# Substitutions in a nanobody designed against UbiE

The target is the bacterial ubiquinone/menaquinone biosynthesis C-methyltransferase UbiE.

Target sequence: MNENIFNGIADIYDKYRPSYPSSLFSYLCSDIGINFHTTIADIGSGTGILSKKLLNICNCVYAVEPNDDMRKIAESNLSHKNNFISIRATAESTTLPEHCIDYITAAQSFHWFNRKLFKIECQRILKDKGRVILIWNCRQEDNQIVQAIDSISREFCPDFSGASCGMRGEKNSGDYCDFFIGDYETKSFYNPIIFNKESFLGLHQSASYCPDRRDENYTKYIDSLSIFFDTNCKNGRLRLENNTHCYIGYV

Starting nanobody, numbered sequentially along the chain: EVQVVESGGGLVQPGGSLRLSCAASGFTLEYLIGRMAWYRQAPGNQHERVAIILRNGRTYYRDSVKGRFTISRDNAKNTGYLQMNSLKSEDTAVYYCATRIVPRFNLDLAATYWGQGTQVTVSS

Here is the predicted structure of the unmutated complex.
């Protein structure tokens, strides 16, 4: 019998996913100029992690997400806020009016968009001085704990191709010259992820590269992660070194 | 609702061939198939992975079937295939297709759907 575990995994994903540091939002306000007159389109908004934070610093957030399951979670969490507007659309065709958006944000999602079509759509909906902000949570690849976790994943997870920027390794290349016009600004923020054992295993169990529950490697993978946590935690907690990277420019 | 349907099983003599198919349906264009895998289960055993094909086309095989089985996929039809050649009595099992569905624009989340299984019997 088929089992739809997507909603259960989506709940775990939403609960245990890395968030964004307060220093990012301080920077967006003080240096970039986001304020309560600013309209933002959060493209590929998923369960609304970034949108939730943006709503506290701007006039309005249009959260654009084509996936019904992800979008319903965002709506459940955020529809009580008057300045949250949920849009069922793609990054390449947002359905938003021309020249109505001050800033476009794309967090953990840009690598899935068609860059050329997305750039055209950004140009269409952005106001004359509007900019695009690309945001990534990336583990510190030089860190010993990060490397050990990656090694466990490579051993048991055939889909795993590296997780330098989030769980998929579809990555923040840092080369956006074909997307931004001219120079673009870069900024990095320290953003460690603190796990207890439940959240550590929960995050990895919800990863798309995790072996299927019937796969012989599933138990081996989870057991290896469990042993790793127990061996390396301090006071029941494990710190995973992570930075949030922000790329801002005109398109 | 998402459905995964296997076909192509049956009775075959040692050395024979079978081609299994796995058709996935019932999801909108907001989703795509990440990976497809074939598992098999003989009575009293746990599921063992036979072959897997990733979204990018990369394949992996269990050592006992390498060189005899070939996994492939047709993304336009949302269908995967397992070509099984030079079949041996130890290949006798129920074969299950596991299809992993992901959101098109967020591959950090996935759901796996299993078919009902198709019996493969290799006996003289």
């Amino acid at each position: 019998m088929n089992e739809n575990i997507f909603n259960g995994i989506a709940d775990i994903y939403d609960k245990y996913r890395p968030s964004y540091p307060s220093s990012l939002f301080s920077y967006l306000c003080s240096d970039i100029g986001i304020n309560f007159h600013t309209t933002i389109a959060d493209i590929g908004s998923g369960t609304g992690i970034l949108s939730k934070k943006l709503l506290n610093i701007c006039n309005c957030v249009y959260a654009v997400e084509p996936n019904d399951d992800m979008r319903k979670i965002a709506e459940s969490n955020l529809s009580h806020k008057n300045n949250f507007i949920s849009i069922r659309a793609t990054a390449e065709s947002t359905t938003l009016p021309e020249h109505c958006i001050d800033y476009i944000t794309a967090a953990q999602s840009f690598h899935w968009f068609n860059r050329k079509l997305f750039k055209i759509e950004c140009q269409r909906i952005l106001k004359d001085k509007g900019r695009v902000i690309l945001i990534w949570n990336c583990r510190q690849e030089d860190n010993q704990i990060v490397q050990a976790i990656d090694s466990i994943s490579r051993e048991f997870c055939p889909d795993f191709s590296g997780a330098s920027c989030g769980m998929r390794g579809e990555k923040n290349s840092g080369d956006y010259c074909d997307f931004f016009i001219g120079d673009y600004e870069t900024k990095s923020f320290y953003n460690p992820i603190i796990f207890n054992k439940e959240s550590f295993l929960g995050l990895h169990q919800s990863a798309s590269y995790c072996p299927d529950r019937r796969d012989e490697n599933y138990t081996k993978y989870i057991d290896s992660l469990s042993i790793f946590f127990d061996t390396n935690c301090k006071n029941g907690r494990l710190r995973l070194e992570n930075n949030t990277h922000c790329y801002i420019g005109y398109v | 609702e998402v459905q995964v349907v296997e076909s192509g099983g049956g009775l075959v003599q040692p050395g024979g061939s079978l081609r299994l198919s796995c058709a996935a349906s019932g999801f909108t264009l907001e989703y795509l198939i990440g990976r497809m895998a074939w598992y098999r289960q003989a009575p009293g055993n746990q599921h063992e992975r036979v072959a897997i094909i990733l979204r990018n086309g990369r394949t992996y095989y269990r050592d006992s079937v390498k060189g005899r089985f070939t996994i492939s996929r047709d993304n336009a039809k949302n269908t995967g295939y397992l070509q099984m050649n030079s079949l041996k009595s130890e290949d006798t099992a129920v074969y299950y297709c596991a299809t992993r569905i992901v959101p098109r624009f967020n591959l950090d989340l996935a759901a796996t759907y299993w078919g009902q299984g198709t019996q493969v019997t290799v006996s003289s």

All structures and outcomes described here are computed predictions, not experimental measurements.

## Trial 1

Y60→D/L107→W replaces a CDR2 tyrosine lying against target P158 and a CDR3 leucine touching target W112. Scoring suggests better binding, and the variant becomes the parent sequence. D60 has no stable contact, while W107 retains both W112 and a backbone hydrogen bond to target S208. Aromatic packing may help, but neither substitution is tested alone.

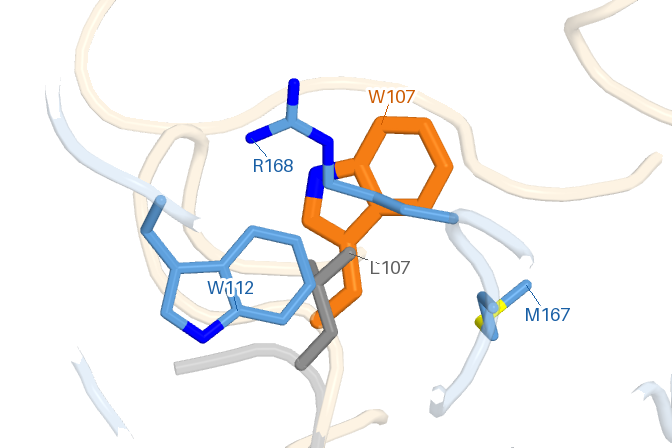
L107→W beside target W112, M167 and R168, with the old side chain gray, the new one orange and target residues blue. Each close-up shows one of several predicted models, with close polar atoms joined by dashes; the text goes by what most predictions agree on, which may be fewer bonds.

## Trial 2

P103→H replaces a CDR3 proline resting on target F6 and N67. The variant shows a predicted loss in affinity and is dropped. H103 keeps only N67, and binder N106 and L109 lose target M70 and Y13, respectively. A polar ring may fit poorly here and disturb the neighboring loop.

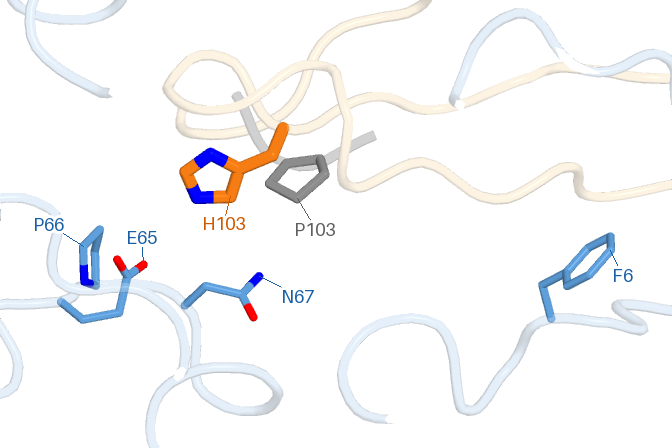
P103→H with target F6, P66 and N67.

## Trial 3

W107→L/L109→I restores leucine beside target W112 and alters a CDR3 residue contacting target F6, I9, A10, Y13 and M70. The computed outcome for binding is essentially no change, so the parent sequence stays. I109 keeps the same partners, and L107 adds target R168. Both sites appear to accept alternative hydrophobic side chains.

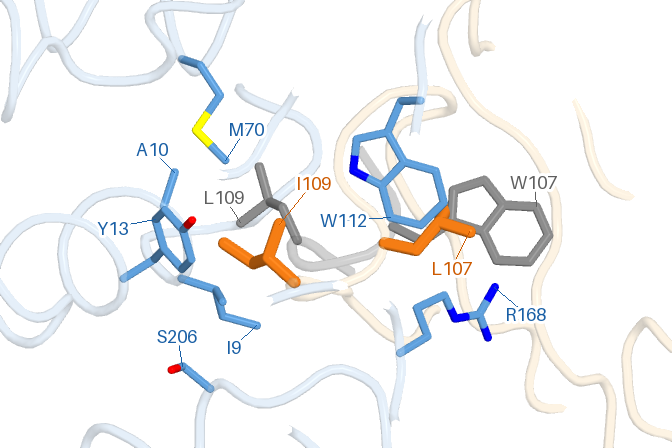
W107→L/L109→I with target I9, Y13, M70, W112 and R168.

## Trial 4

P103→M/F105→E/W107→P alters CDR3, where P103 meets target F6 and N67, F105 grazes target P66, T90 and W112, and W107 lies against W112. Scoring suggests roughly unchanged binding, and the variant is not retained. M103 touches only N67, E105 hydrogen-bonds through its backbone to W112, and P107 preserves the tryptophan's contacts. Reliance on backbone bonds may explain this tolerance.

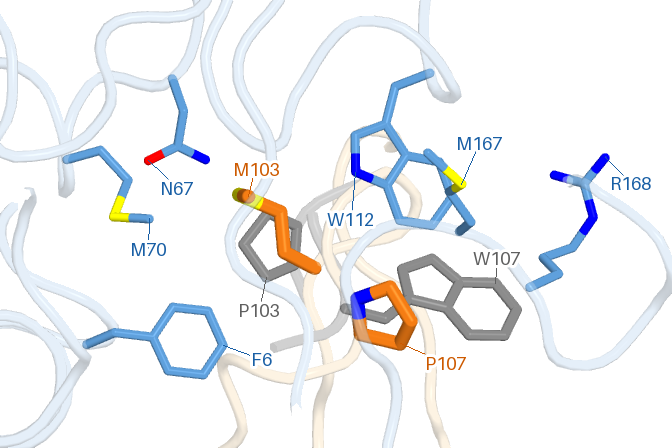
P103→M/W107→P with target F6, N67, M70 and W112.

## Trial 5

G34→Y/R35→F/D108→N spans CDR1 and CDR3. G34 has no stable contact, but R35 forms salt bridges with target D159 and D212 and bonds to the target C210 backbone. D108 pairs with target R17 and touches target Y13. The variant shows a large predicted loss in affinity and is dropped. No reliable binding arrangement emerges. Removing the charge pairs is a plausible cause, although added bulk at position 34 may contribute.

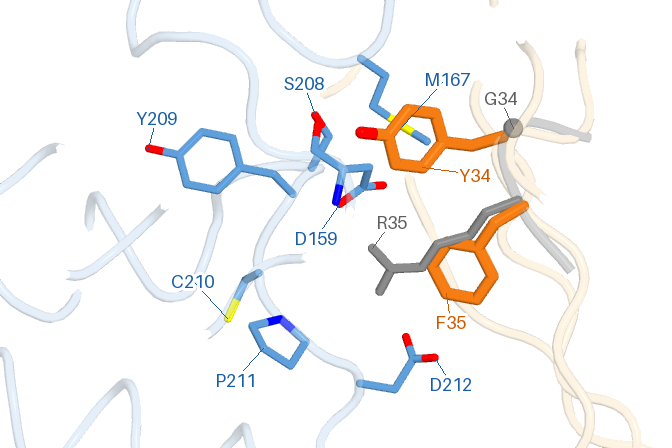
G34→Y/R35→F, overlaid on the parent pose, with target D159, C210 and D212.

## Trial 6

F105→M/W107→L/A110→S replaces the lightly engaged phenylalanine, the tryptophan against target W112 and an alanine against target S208. The modelled outcome for binding is a decline, leaving the parent sequence in place. M105 contacts target P66, T90, A91 and F113, while L107 and S110 keep their predecessors' partners. These contacts do not explain the decline.

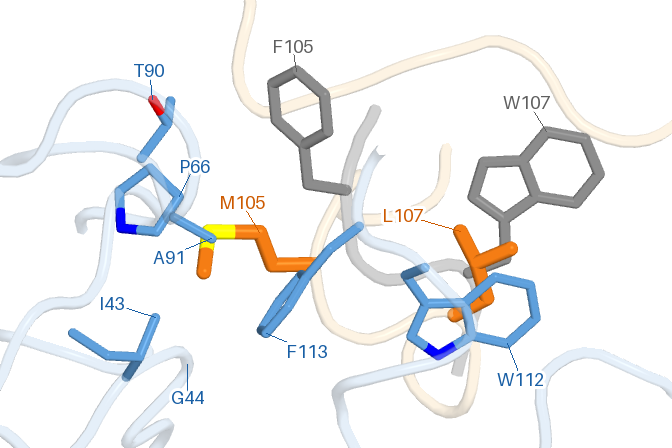
F105→M/W107→L with target P66, T90, A91, W112 and F113.

## Trial 7

A98→V/T112→L alters both ends of CDR3, where A98 brushes target D212 and T112 hydrogen-bonds to it. Scoring suggests much poorer binding, and the pair is discarded. The nanobody cannot be placed with confidence. Leucine lacks the threonine hydroxyl, and either larger nonpolar side chain could crowd the aspartate.

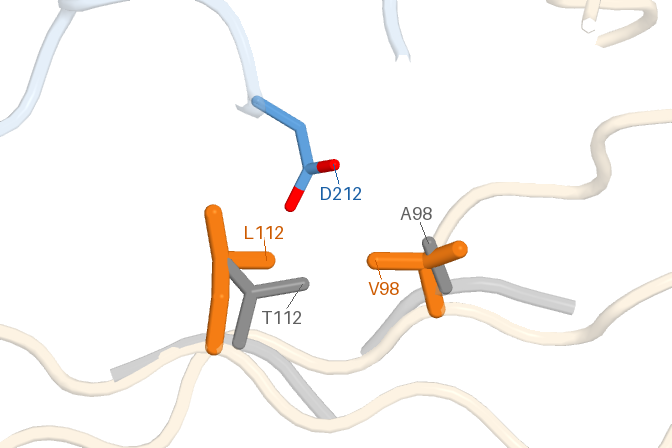
A98→V/T112→L around target D212.

## Trial 8

F105→E/L109→F/A111→I replaces the phenylalanine skimming target W112, the leucine on the patch around target I9 and Y13, and an alanine touching target F6. The variant shows a predicted gain in affinity and becomes the parent sequence.

The pose shifts: F109 meets target I12, Y13, Y16 and S206, I111 meets target N4, G8, I9 and I12, and E105 rests against W112. Binder R100 loses its salt bridge to target D212. The larger hydrophobic residues probably cover the target's helical surface more fully, though individual contributions are unresolved.

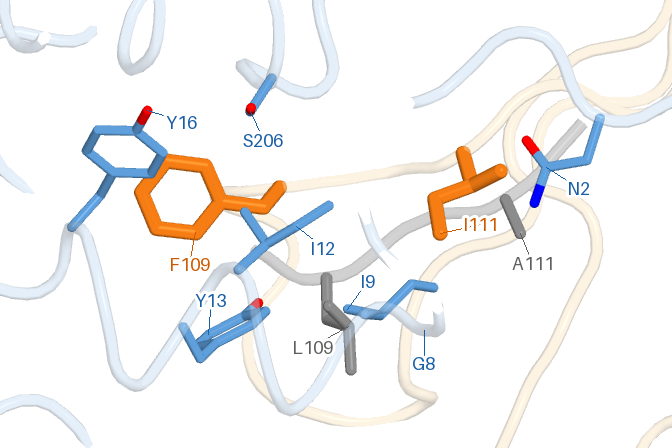
L109→F/A111→I with target G8, I9, I12, Y13, Y16 and S206.

## Trial 9

A37→G/R100→S/A110→Y alters an alanine grazing target D212, an arginine bonding to the target A207 and S208 backbone, and an alanine touching S208 while sharing a backbone bond with target S206. The computed outcome for binding is a steep decline, and the parent sequence stands. The variant has no dependable pose. Losing the arginine's bonds or forcing tyrosine into a close backbone contact could each be responsible.

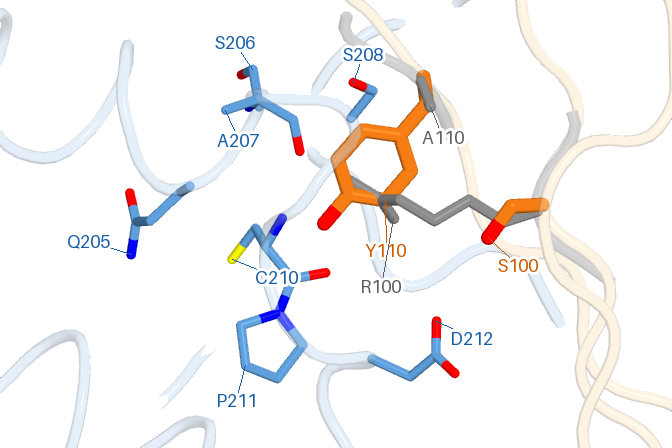
R100→S/A110→Y, overlaid on the parent pose, with target S206, A207, S208 and D212.

## Trial 10

A110→G removes the methyl group beside target S208. Scoring suggests about the same binding, and alanine is kept. G110 loses that packing but preserves the backbone bond to target S206. Binder I101 gains target I9, while binder D108 loses its salt bridge to target R17. The methyl group appears dispensable.

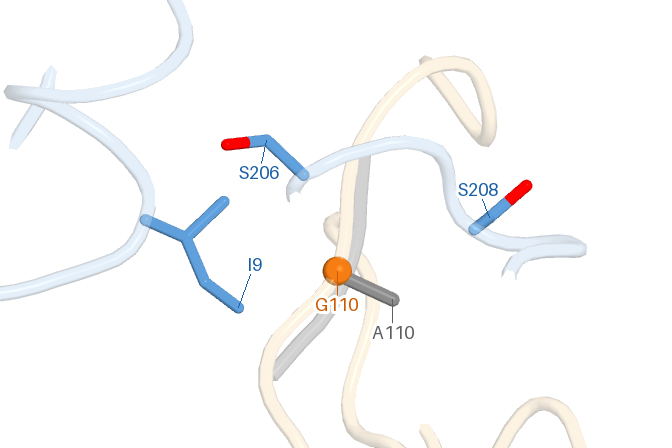
A110→G with target I9, S206 and S208.

## Trial 11

N106→Y/A110→K replaces an asparagine that touches and backbone-bonds to target Y13, along with the alanine beside target S206 and S208. The variant shows a large predicted loss in affinity and is dropped. In a shifted pose, Y106 lies among target G44, P66, W112 and F113, and K110 bonds to the target A207 backbone instead of S206. Either larger side chain may displace CDR3.

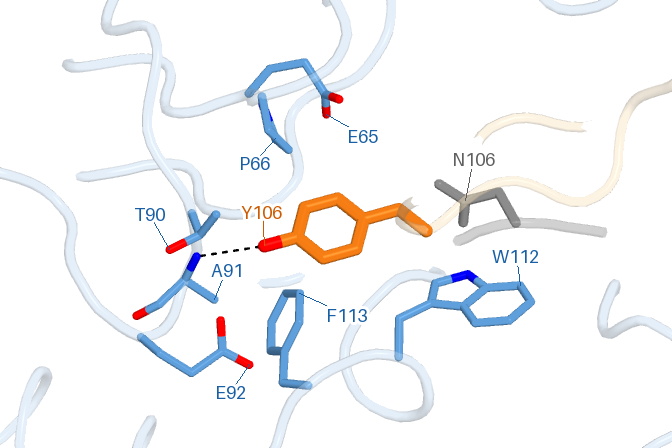
N106→Y with target P66, A91, W112 and F113.

## Trial 12

P103→M, this time alone, replaces a proline that now contacts target I9, Y13 and M70. The modelled outcome for binding is an improvement, and the variant becomes the parent sequence. M103 has the same partners, while binder D108 loses its salt bridge to target R17. Flexible, nonpolar methionine may fill the patch more closely, although the contacts alone do not show why it is favored.

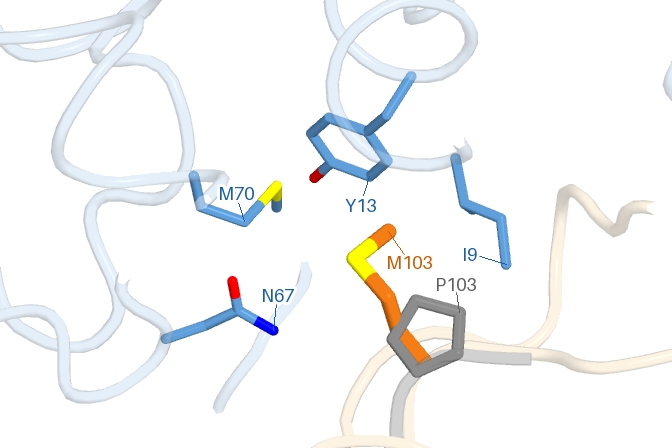
P103→M with target I9, Y13, N67 and M70.

## Trial 13

Y31→V/A37→S/I52→V removes a CDR1 tyrosine that touches target I9 and hydrogen-bonds to target N67 and D69. Binder A37 and I52 only brush target D212 and P158, respectively. Scoring suggests much poorer binding, and the set is discarded. V31 has no stable contact, the pose shifts, and binder M103 loses target I9 and Y13. S37 and V52 remain marginal, making tyrosine loss the likeliest cause, though it is not isolated.

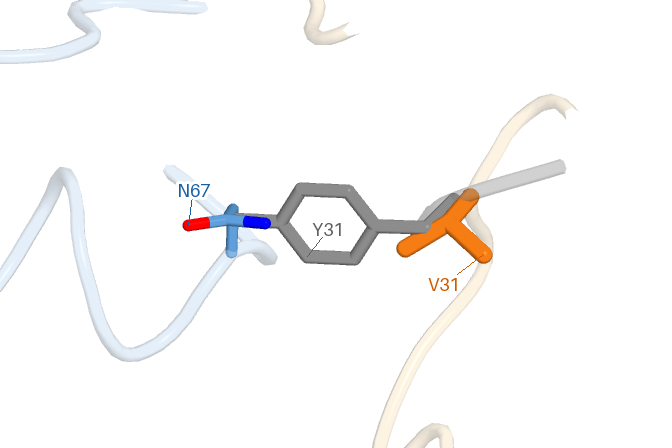
Y31→V near target N67, with the parent overlaid on the new pose.

## Trial 14

Y31→R/M103→S replaces the same tyrosine and the methionine against target I9, Y13 and M70. The variant shows a large predicted loss in affinity and is dropped. R31 forms only a salt bridge with target D69, S103 retains only I9, and binder E105 and W107 lose their packing against target W112. The new charge pair apparently cannot offset the lost packing and hydrogen bonding.

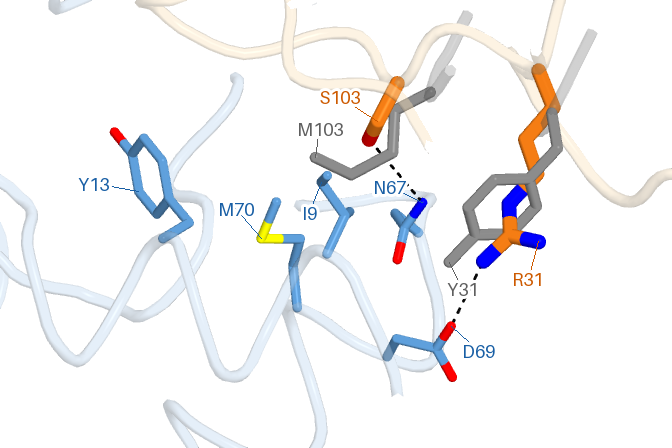
Y31→R/M103→S with target I9, Y13, N67, D69 and M70.

## Final design and target preferences

The best design carries Y60→D/P103→M/F105→E/L107→W/L109→F/A111→I. It is predicted to bind far better than the starting nanobody, with a confidently modelled interface.

Final sequence: EVQVVESGGGLVQPGGSLRLSCAASGFTLEYLIGRMAWYRQAPGNQHERVAIILRNGRTDYRDSVKGRFTISRDNAKNTGYLQMNSLKSEDTAVYYCATRIVMRENWDFAITYWGQGTQVTVSS

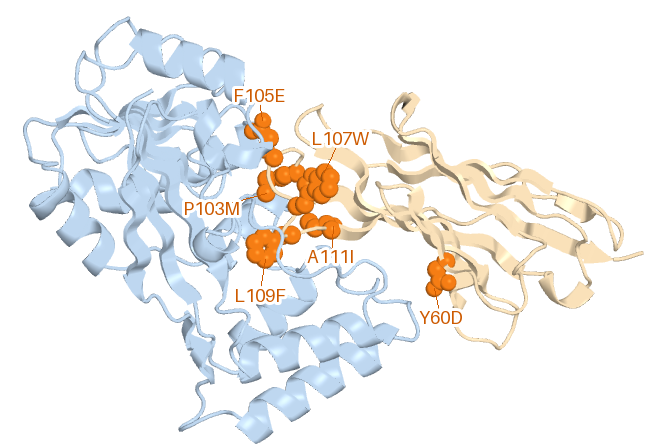
The final complex, with the target pale blue, the binder pale orange and substituted side chains as orange spheres.

The predictions favor sizeable hydrophobic side chains at binder positions 103, 109 and 111, here methionine, phenylalanine and isoleucine, covering target I9, I12, Y13, Y16 and M70. Binder Y31 borders this patch, combining an aromatic ring with hydrogen bonds to target N67 and D69.

They also favor keeping cationic and hydrogen-bonding partners for the target's acidic loops: binder R35 for D159 and D212, binder T112 for D212, and binder R100 for the nearby backbone. Framework Y39 and R49 engage target D215 but are untested.

Binder position 107 accepts varied nonpolar residues, and position 110 suits alanine or glycine. The predictions disfavor polar residues at 103 and, on evidence from combined substitutions only, bulky residues at 106 or 110 and replacement of binder Y31, R35, R100 or T112.